The target is the DUF433 domain-containing protein, a bacterial protein.

Target sequence: MTARIIDRGRGPEIEGTRITVYDVVDYWRKGWQHDQIAGLFRLPPDDVQEAIRYIEQHHDEVMAEYQKILDRHRSYEYPADVKERLRRNREKFQARLAELQAT

Starting sequence of the 74-residue minibinder: SSLEEILEEVGITDEEQIKDIAKEQAIEKVKAAKNIKDKKLREKVMNKAIEIIRKVLEGKYSSKELLKLYDSIP

Here is the predicted structure of the unmutated complex.
């Protein structure tokens, strides 16, 4: 029997687990398939498919709340000079990775 | 070039940034693994990459340990 998507105060979650639809969005938005996401969370693939159906049926509401969650993570932030250093580091890394892939 | 070598070359030493990069690269590895034609190799790569993501989420592993695991992906 496929789990329901219920809300017990943490937002929509897979019944019987601690996995919210927002946890699923982290990977779904990166193009992962339901079976890969299921493997990560050690959940039945059908239960993850149900979460994805919920995300698709409630897309704008889910993505708006997901963005708020991301913003709250970012508000736990380093001082501005540290943030800039980390940003520059990321740019250097991506540039070097692109060079290596270009042969 | 291994992920560890690239990070050293660029000069990235921040522990948490290294862990974030390892997780992001593992996420991309799972997506890219779909293009591997050999099923046995595809599953091995995908399972190892997922293991790394899971270990980052657990928060019990050093950046050095995570990089070693990442660079061991076939």
């Amino acid at each position: 029997m496929t789990a329901r998507i219920i809300d017990r105060g943490r937002g929509p979650e897979i019944e019987g687990t601690r996995i919210t639809v927002y946890d699923v969005v982290d990977y779904w938005r990166k193009g992962w398939q339901h079976d890969q996401i299921a493997g990560l969370f050690r959940l039945p693939p059908d239960d993850v498919q149900e979460a994805i159906r919920y995300i698709e049926q409630h897309h704008d509401e889910v993505m708006a709340e997901y963005q708020k969650i991301l913003d709250r993570h970012r508000s736990y932030e380093y001082p501005a000079d540290v943030k800039e250093r980390l940003r520059r580091n990321r740019e250097k890394f991506q540039a070097r990775l692109a060079e290596l892939q270009a042969t | 070039s291994s992920l560890e070598e690239i990070l050293e070359e660029v000069g990235i030493t921040d522990e948490e940034q290294i862990k974030d990069i390892a997780k992001e690269q593992a996420i991309e590895k799972v997506k890219a693994a779909k293009n591997i034609k050999d099923k046995k190799l595809r599953e091995k790569v995908m399972n190892k990459a997922i293991e790394i993501i899971r270990k980052v989420l657990e928060g019990k592993y050093s950046s050095k340990e995570l990089l070693k695991l990442y660079d061991s992906i076939p």

The structures described here are models, and every effect on binding is likewise a computed call, based on how a structure prediction model scored the interface, not a measurement.

The first mutant combines E9R and I50A. In the starting design, E9 on helix 1 of the binder packs on target R96 and forms a salt bridge with it, while I50 on helix 3 packs on target W32 and L40. E9R + I50A in the binder is expected to lower affinity for the target by a large margin, so the starting design remains the parent sequence. The model no longer places the complex with confidence, so no new contacts can be read. A likely reason is that arginine at position 9 sets a positive charge against R96 while alanine gives up much of the apolar surface of I50; the two effects cannot be separated.

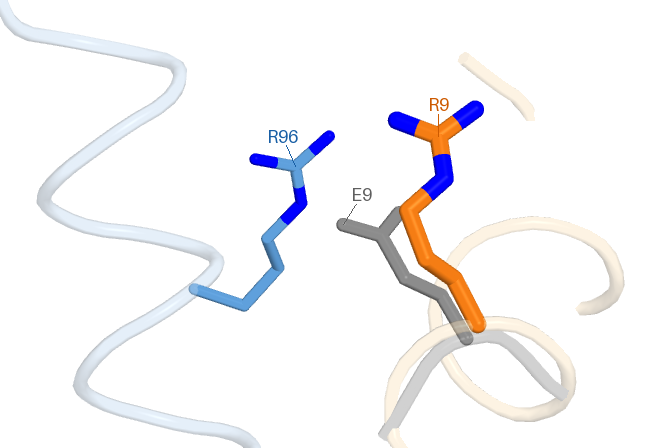
Close-up of E9R, with the old side chain in gray, the new one in orange and target residue R96 in blue. These views use one predicted model apiece and draw its polar contacts as dashes; a bond that most other predictions lack is treated as absent in the text.

The next mutant carries D20E alone. D20 lies on helix 2 of the binder and comes only marginally close to target R90. Following D20E, this binder is predicted to bind the target more tightly, and the substitution is carried into the parent sequence. E20 now forms a salt bridge with R90, probably because the longer acidic side chain reaches the arginine more easily. Elsewhere, the binder's L57 gains packing on target L40, whereas V10 loses F93 and I27 loses its packing on Y27 and W32.

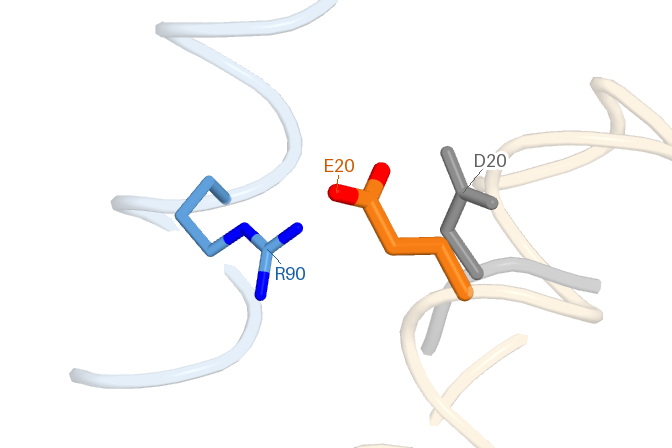
Close-up of D20E beside target residue R90.

L3F changes a helix 1 residue of the binder that packs on target F93. The predicted effect of L3F on target engagement is a large reduction relative to the parent sequence, which is retained. F3 still packs on F93; nearby, the binder's I6 gains target L97 and V10 loses R96. These modest changes do not explain so large a drop. The bulk of the phenyl ring may be hard to accommodate, but the contacts do not show this.

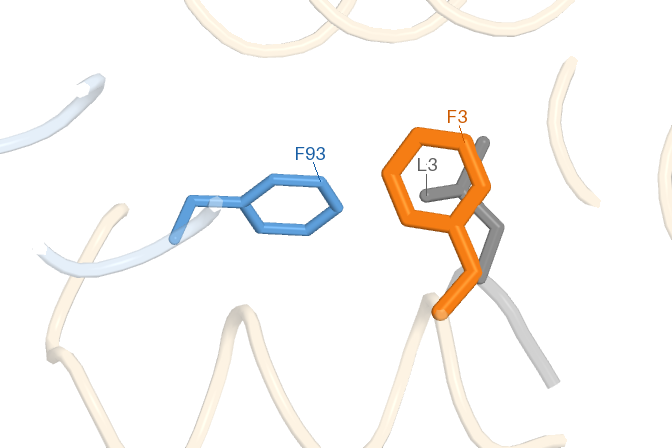
Close-up of L3F beside target residue F93.

E24K reverses the charge of a helix 2 residue that, in the parent sequence, forms a salt bridge with target R90. E24K in the binder is expected to lower affinity for the target, and the parent sequence stands. K24 makes no lasting contact with the target, and the neighboring salt bridge from the binder's E20 to R90 is lost as well. Repulsion between the new lysine and R90 is a plausible cause.

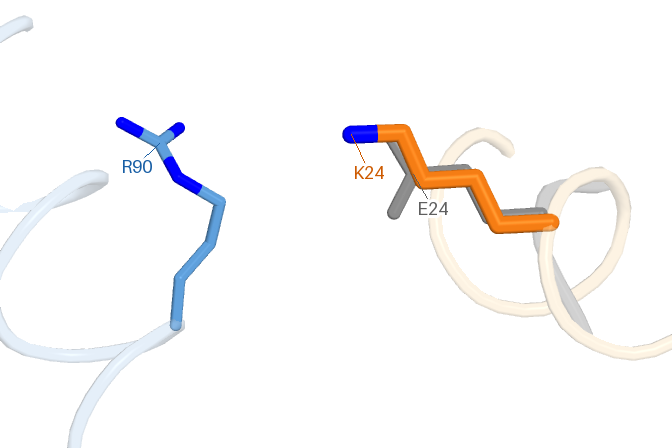
Close-up of E24K beside target residue R90.

D14V + R54G joins a loop substitution to one on helix 3. The binder's D14 forms a salt bridge with target R85 and packs on L86. The side chain of R54 hydrogen-bonds to the backbone of target G39 and packs on L40 and R42, although its charge lies close to the like charge of R42. Following D14V + R54G, this binder is predicted to bind the target far less tightly, and neither substitution is kept. No reliable placement of the mutant emerges. Valine cannot form the salt bridge and glycine has no side chain to replace that of arginine, but the share of each in the loss is unknown.

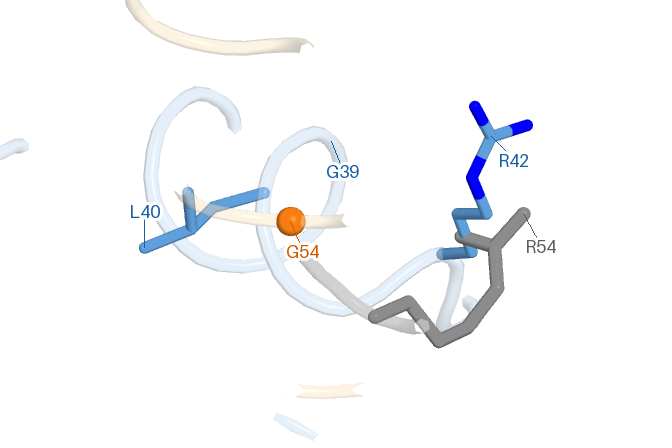
Close-up of R54G beside target residues G39, L40 and R42.

I53R + L57K places two basic residues on helix 3. In the parent sequence, I53 packs on target Y27, W32 and L40, and L57 packs on L40. The predicted effect of I53R + L57K on target engagement is again a large reduction, and the parent sequence is unchanged. The model gives no trustworthy bound arrangement. Charged side chains are probably poorly suited to this largely apolar patch, though the pair does not reveal which one matters more.

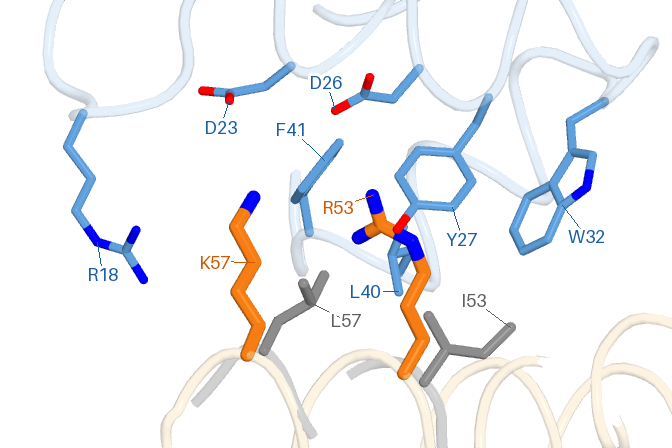
Close-up of I53R and L57K, laid onto the pose of the earlier design, with target residues including Y27, W32 and L40.

I53W + R54Y alters adjacent helix 3 positions: I53, with its packing on target Y27, W32 and L40, and R54, with its side-chain hydrogen bond to the backbone of G39 and its packing on L40 and R42. I53W + R54Y in the binder is expected to lower affinity for the target greatly, and the parent sequence is kept. The complex is once more without a dependable pose. Two large aromatic side chains may overfill the site, but this remains a conjecture, and the substitutions are not tested apart.

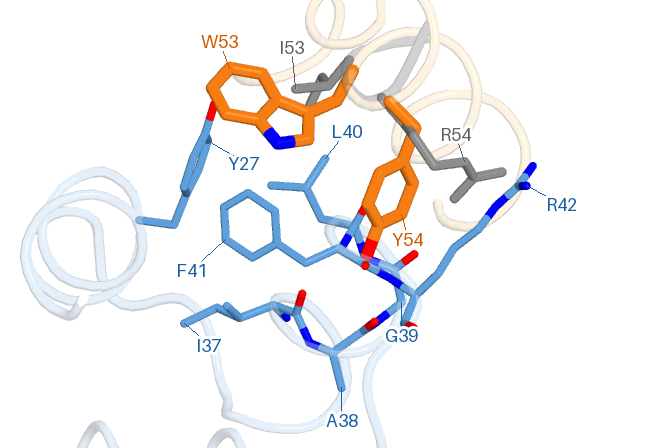
Close-up of I53W and R54Y, laid onto the pose of the earlier design, with target residues including Y27, G39, L40 and R42.

L7K + I50T affects two apolar contacts. L7 on helix 1 packs on target F93, and I50 on helix 3 packs on W32, Q36 and L40. Following L7K + I50T, this binder is predicted to bind the target far less tightly, leaving the parent sequence in place. K7 now only grazes F93, and T50 keeps L40 but loses W32 and Q36. The binder's I6 gains L97, while V10 loses R96, Q17 loses its hydrogen bond to N89 and Q25 loses F93. The reduced apolar contact is a reasonable explanation, without assigning it to either substitution.

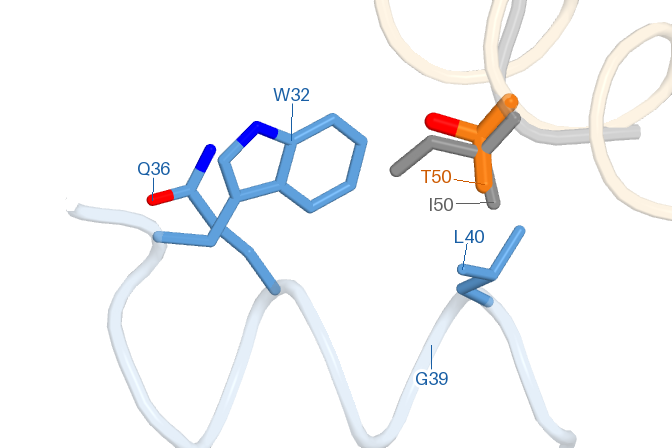
Close-up of I50T beside target residues W32, Q36, G39 and L40.

L7F + K23E returns to L7, which packs on target F93, and adds a charge reversal on helix 2, where K23 sits at the margin of contact with Y27. The predicted effect of L7F + K23E on target engagement is a large reduction relative to the parent sequence, which is not altered. F7 still packs on F93 and E23 remains only marginally near Y27. The contacts therefore offer no explanation, and the joint result does not identify the harmful substitution.

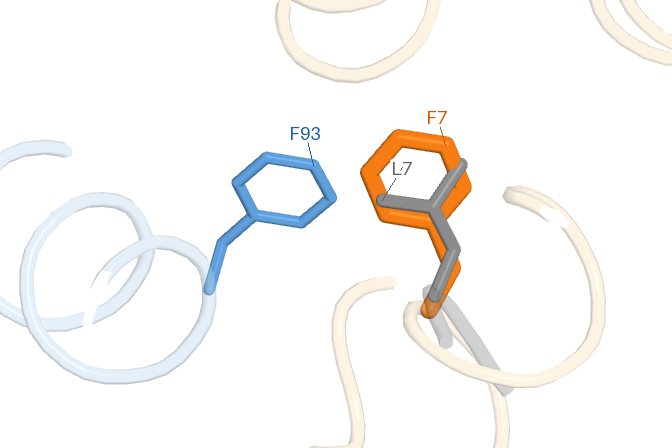
Close-up of L7F beside target residue F93.

R54M tests the helix 3 arginine alone. As before, its side chain hydrogen-bonds to the backbone of target G39 and packs on L40 and R42, with its charge close to that of R42. R54M in the binder is expected to lower affinity for the target by a large margin, and the arginine is retained. The mutant has no confidently modelled placement. Methionine cannot reproduce the side-chain hydrogen bond, which may contribute, but without a reliable pose the cause stays open.

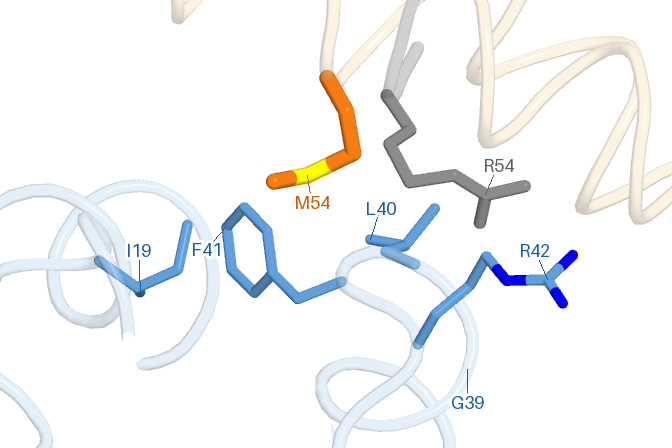
Close-up of R54M beside target residues including G39, L40 and R42.

L7M replaces the helix 1 leucine that packs on target F93 with another apolar residue. Following L7M, this binder is predicted to bind the target far less tightly, and L7 stays. M7 still packs on F93. Around it, the binder's I6 gains L97, V10 exchanges R96 for F93, and D14 gains a hydrogen bond to Y78, while Q17 loses its hydrogen bond to N89 and Q25 loses F93. These losses may contribute, but they do not clearly account for the size of the effect.

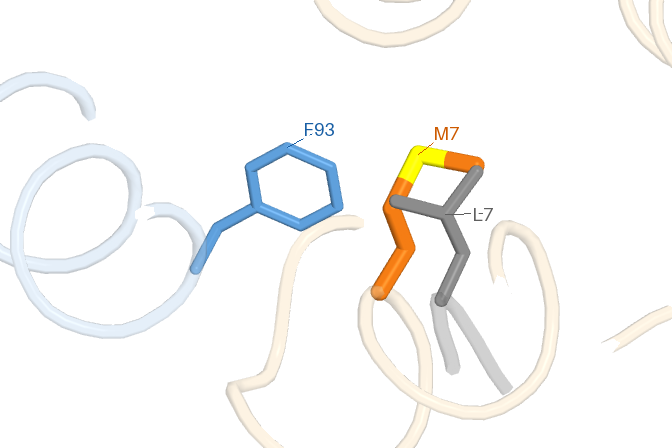
Close-up of L7M beside target residue F93.

K31A + I53T pairs a helix 2 lysine that has no lasting contact with the target and the helix 3 isoleucine that packs on Y27, W32 and L40. The predicted effect of K31A + I53T on target engagement is an improvement relative to the parent sequence, and both substitutions are carried forward. T53 keeps all three packing contacts, and A31 comes marginally near target K30 and W32. The binder's I27 regains packing on Y27 and W32 and a hydrogen bond from its backbone to W32, while R54 loses L40. Removing a positive charge near K30 may help, but the contribution of each substitution is unresolved.

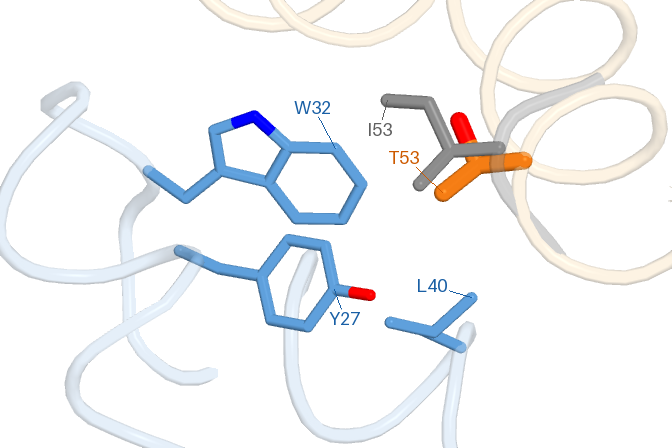
Close-up of I53T beside target residues Y27, W32 and L40.

V30I enlarges a helix 2 side chain. V30 packs on target W32 and Q36, and its backbone hydrogen-bonds to Q36. V30I in the binder is expected to lower affinity for the target greatly, and valine is retained. I30 keeps W32 but loses both contacts with Q36, and the binder's M46 loses Q36 too. The side chain of K34 gains a hydrogen bond to the backbone of G31, evidently without compensating. The larger isoleucine may disturb the fit near Q36.

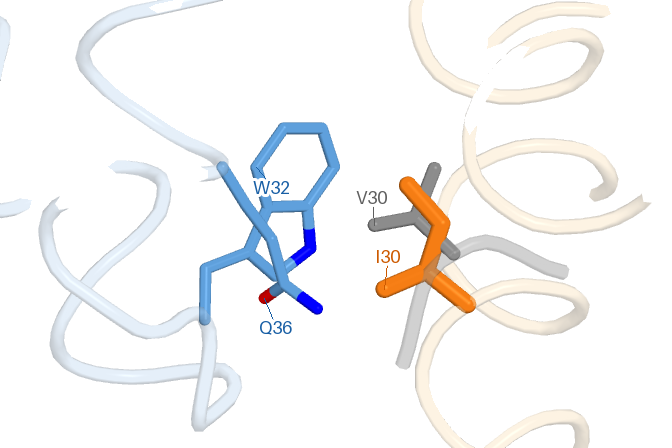
Close-up of V30I beside target residues W32 and Q36.

K34N + M46S introduces two smaller polar residues. In the parent sequence, K34 on helix 2 has no lasting contact with the target, and M46 on helix 3 packs on Q36. Following K34N + M46S, this binder is predicted to bind the target more tightly, and both substitutions enter the parent sequence. The side chain of N34 hydrogen-bonds to the backbone of target G31; N34 also packs on Q33 and hydrogen-bonds to Q36. S46 replaces packing on Q36 with a hydrogen bond. The binder's V10 loses a backbone hydrogen bond to K92, and D14 loses L86. Better polar matching around Q36 is the likely gain, shared between the two positions.

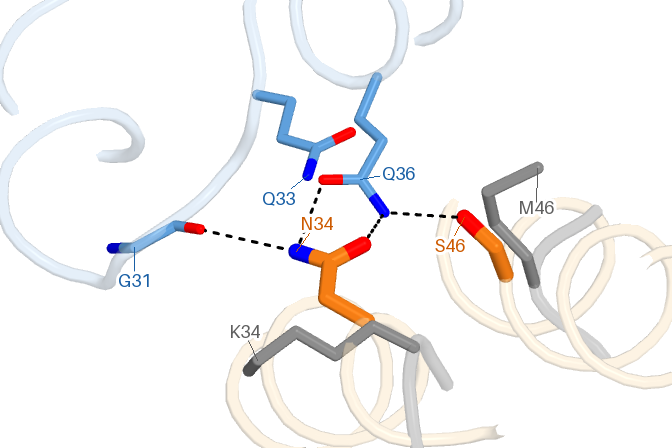
Close-up of K34N and M46S beside target residues G31, Q33 and Q36.

I6F + Q17M modifies helices 1 and 2. I6 packs on target F93, R96 and L100; Q17 packs on L86, hydrogen-bonds through its side chain to the backbone of L86, and hydrogen-bonds to N89. The predicted effect of I6F + Q17M on target engagement is a large reduction, and the parent sequence is preserved. F6 keeps its contacts and adds L97, while M17 packs on L86, N89 and R90. The binder shifts on the target, and E9 loses its packing on R96. Methionine cannot replace glutamine's side-chain hydrogen bonds, a possible reason, although I6F may be equally responsible.

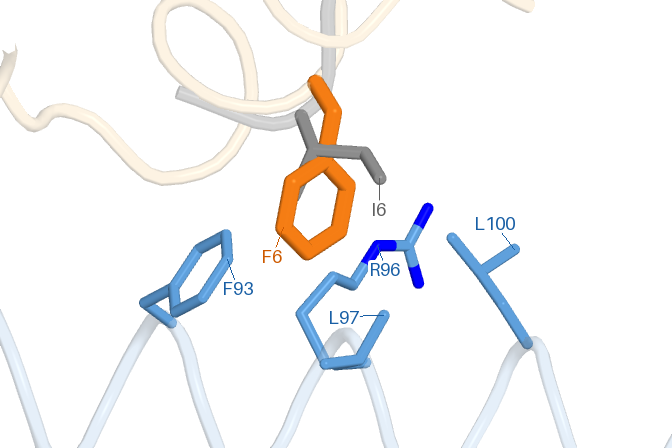
Close-up of I6F beside target residues F93, R96, L97 and L100.

Q17E + S46M changes the same helix 2 glutamine, with its contacts to target L86 and N89, and restores methionine at position 46, where serine hydrogen-bonds to Q36. Q17E + S46M in the binder is expected to leave affinity for the target about the same, so the parent sequence is not replaced. E17 forms a salt bridge with R85, packs on L86 and N89 and keeps the hydrogen bond to N89, but loses the one to the backbone of L86. M46 packs on Q36. The backbone of V10 regains its hydrogen bond to K92, while that of V30 loses Q36. The new salt bridge may offset the lost hydrogen bonds.

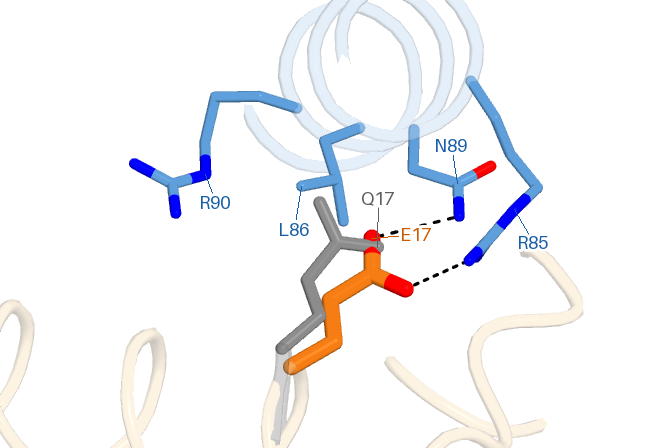
Close-up of Q17E beside target residues R85, L86, N89 and R90.

I12Y + I27T alters a loop residue that packs on target N89 and a helix 2 residue that packs on Y27, K30 and W32 while its backbone hydrogen-bonds to W32. Following I12Y + I27T, this binder is predicted to bind the target less tightly, and the parent sequence remains. Y12 still packs on N89 and gains a side-chain hydrogen bond to the backbone of R90. T27 retains Y27, W32 and the backbone hydrogen bond but loses K30. The binder's V10 exchanges R96 for N89, E58 gains a salt bridge with R42, and Q17 loses its hydrogen bonds to L86 and N89. Those lost hydrogen bonds may outweigh the gains; neither substitution can be singled out.

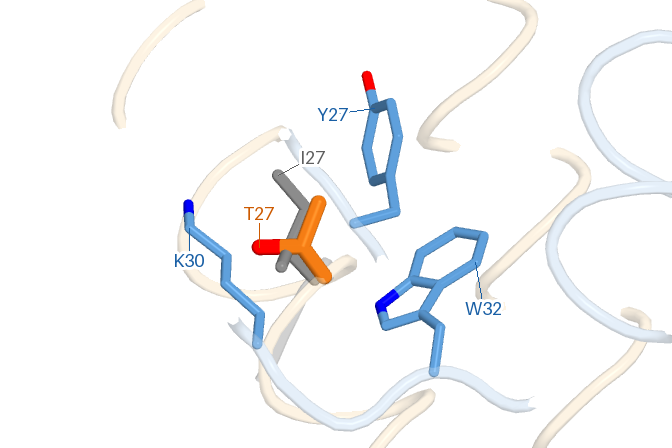
Close-up of I27T beside target residues Y27, K30 and W32.

R54W + L57M revisits helix 3, where the side chain of R54 hydrogen-bonds to the backbone of target G39 and packs on L40 and R42, and L57 packs on L40. The predicted effect of R54W + L57M on target engagement is comparable to the parent sequence, which is kept. W54 packs on R42 alone, M57 still packs on L40, and the binder's T53 loses Y27. The hydrogen bond to G39 is thus not indispensable in every context. The broad aromatic surface of tryptophan against R42 may compensate for its loss.

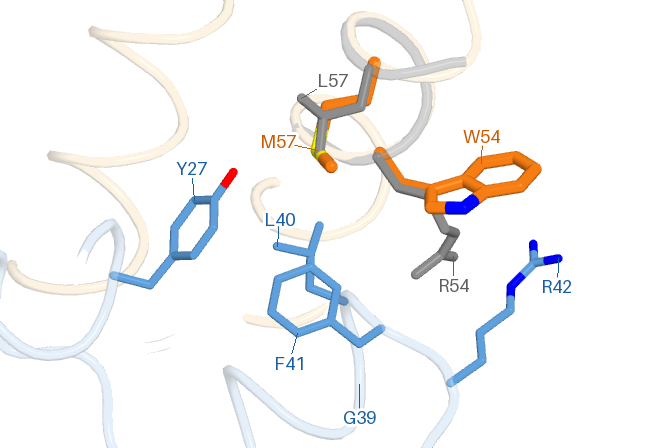
Close-up of R54W and L57M beside target residues including G39, L40 and R42.

L3R + E9M exchanges character at two helix 1 positions: L3 packs on target F93, and E9 packs on R96 and forms a salt bridge with it. L3R + E9M in the binder is expected to lower affinity for the target, and neither substitution is adopted. R3 and M9 both lack lasting target contacts, and the binder shifts. Its I6 loses F93, R96 and L100, whereas L7 gains R85, I12 gains Y78 and D14 gains a hydrogen bond to N89. Loss of an apolar contact at one position and of an acid facing R96 at the other probably weakens this end of the interface.

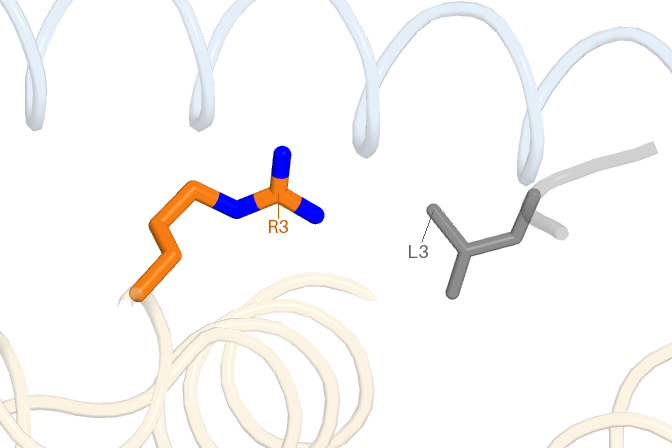
Close-up of L3R, with the old binder laid onto the new pose and no target residue close enough to be drawn.

The best sequence overall is the parent that carries D20E, K31A, I53T, K34N and M46S. It is predicted to bind far more tightly than the starting design, with a confidently modelled interface.

Final binder sequence: SSLEEILEEVGITDEEQIKEIAKEQAIEKVAAANNIKDKKLREKVSNKAIEITRKVLEGKYSSKELLKLYDSIP

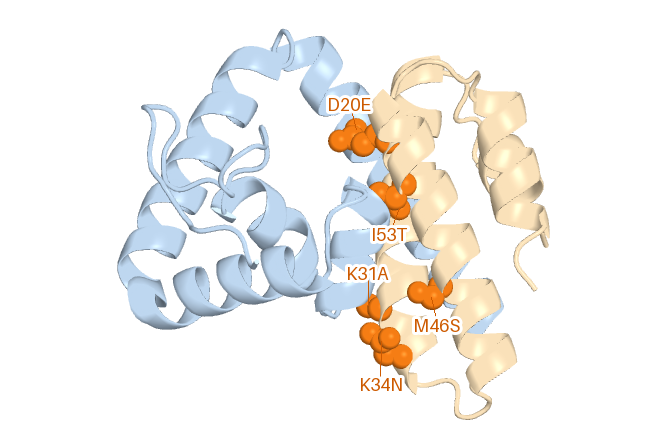
The whole final complex, with the target in pale blue, the binder in pale orange and the side chains that differ from the starting design as orange spheres.

For this target, the predictions favor a binder whose helix 1 offers compact apolar side chains to F93, R96 and L100. Leucine is preferred at positions 3 and 7: L3F and L7M are each harmful alone, even though contact with F93 persists, so touching F93 is not sufficient. Isoleucine at position 6 serves the same region, but its replacement is tested only alongside Q17M.

The target's arginines call for acids. Glutamate at position 20 is supported by a single substitution, as is keeping glutamate at position 24; both face R90. Glutamate at position 9 suits R96, although its two replacements are each tested with a partner. Basic residues facing these arginines are best avoided. At position 17, glutamine works and glutamate appears tolerable, whereas methionine is doubtful.

Around Y27, W32 and L40, the predictions favor isoleucine at 27 and 50, valine at 30 and an apolar residue at 57. Only the valine is tested alone, against isoleucine. Threonine is accepted at 53, while arginine and tryptophan there occur only in failed pairs. Near G31 and Q36, asparagine at 34 and serine at 46 are favored together, though methionine at 46 may also serve. Arginine at 54 is the safer choice: methionine fails alone, while tryptophan holds its own only in combination with L57M.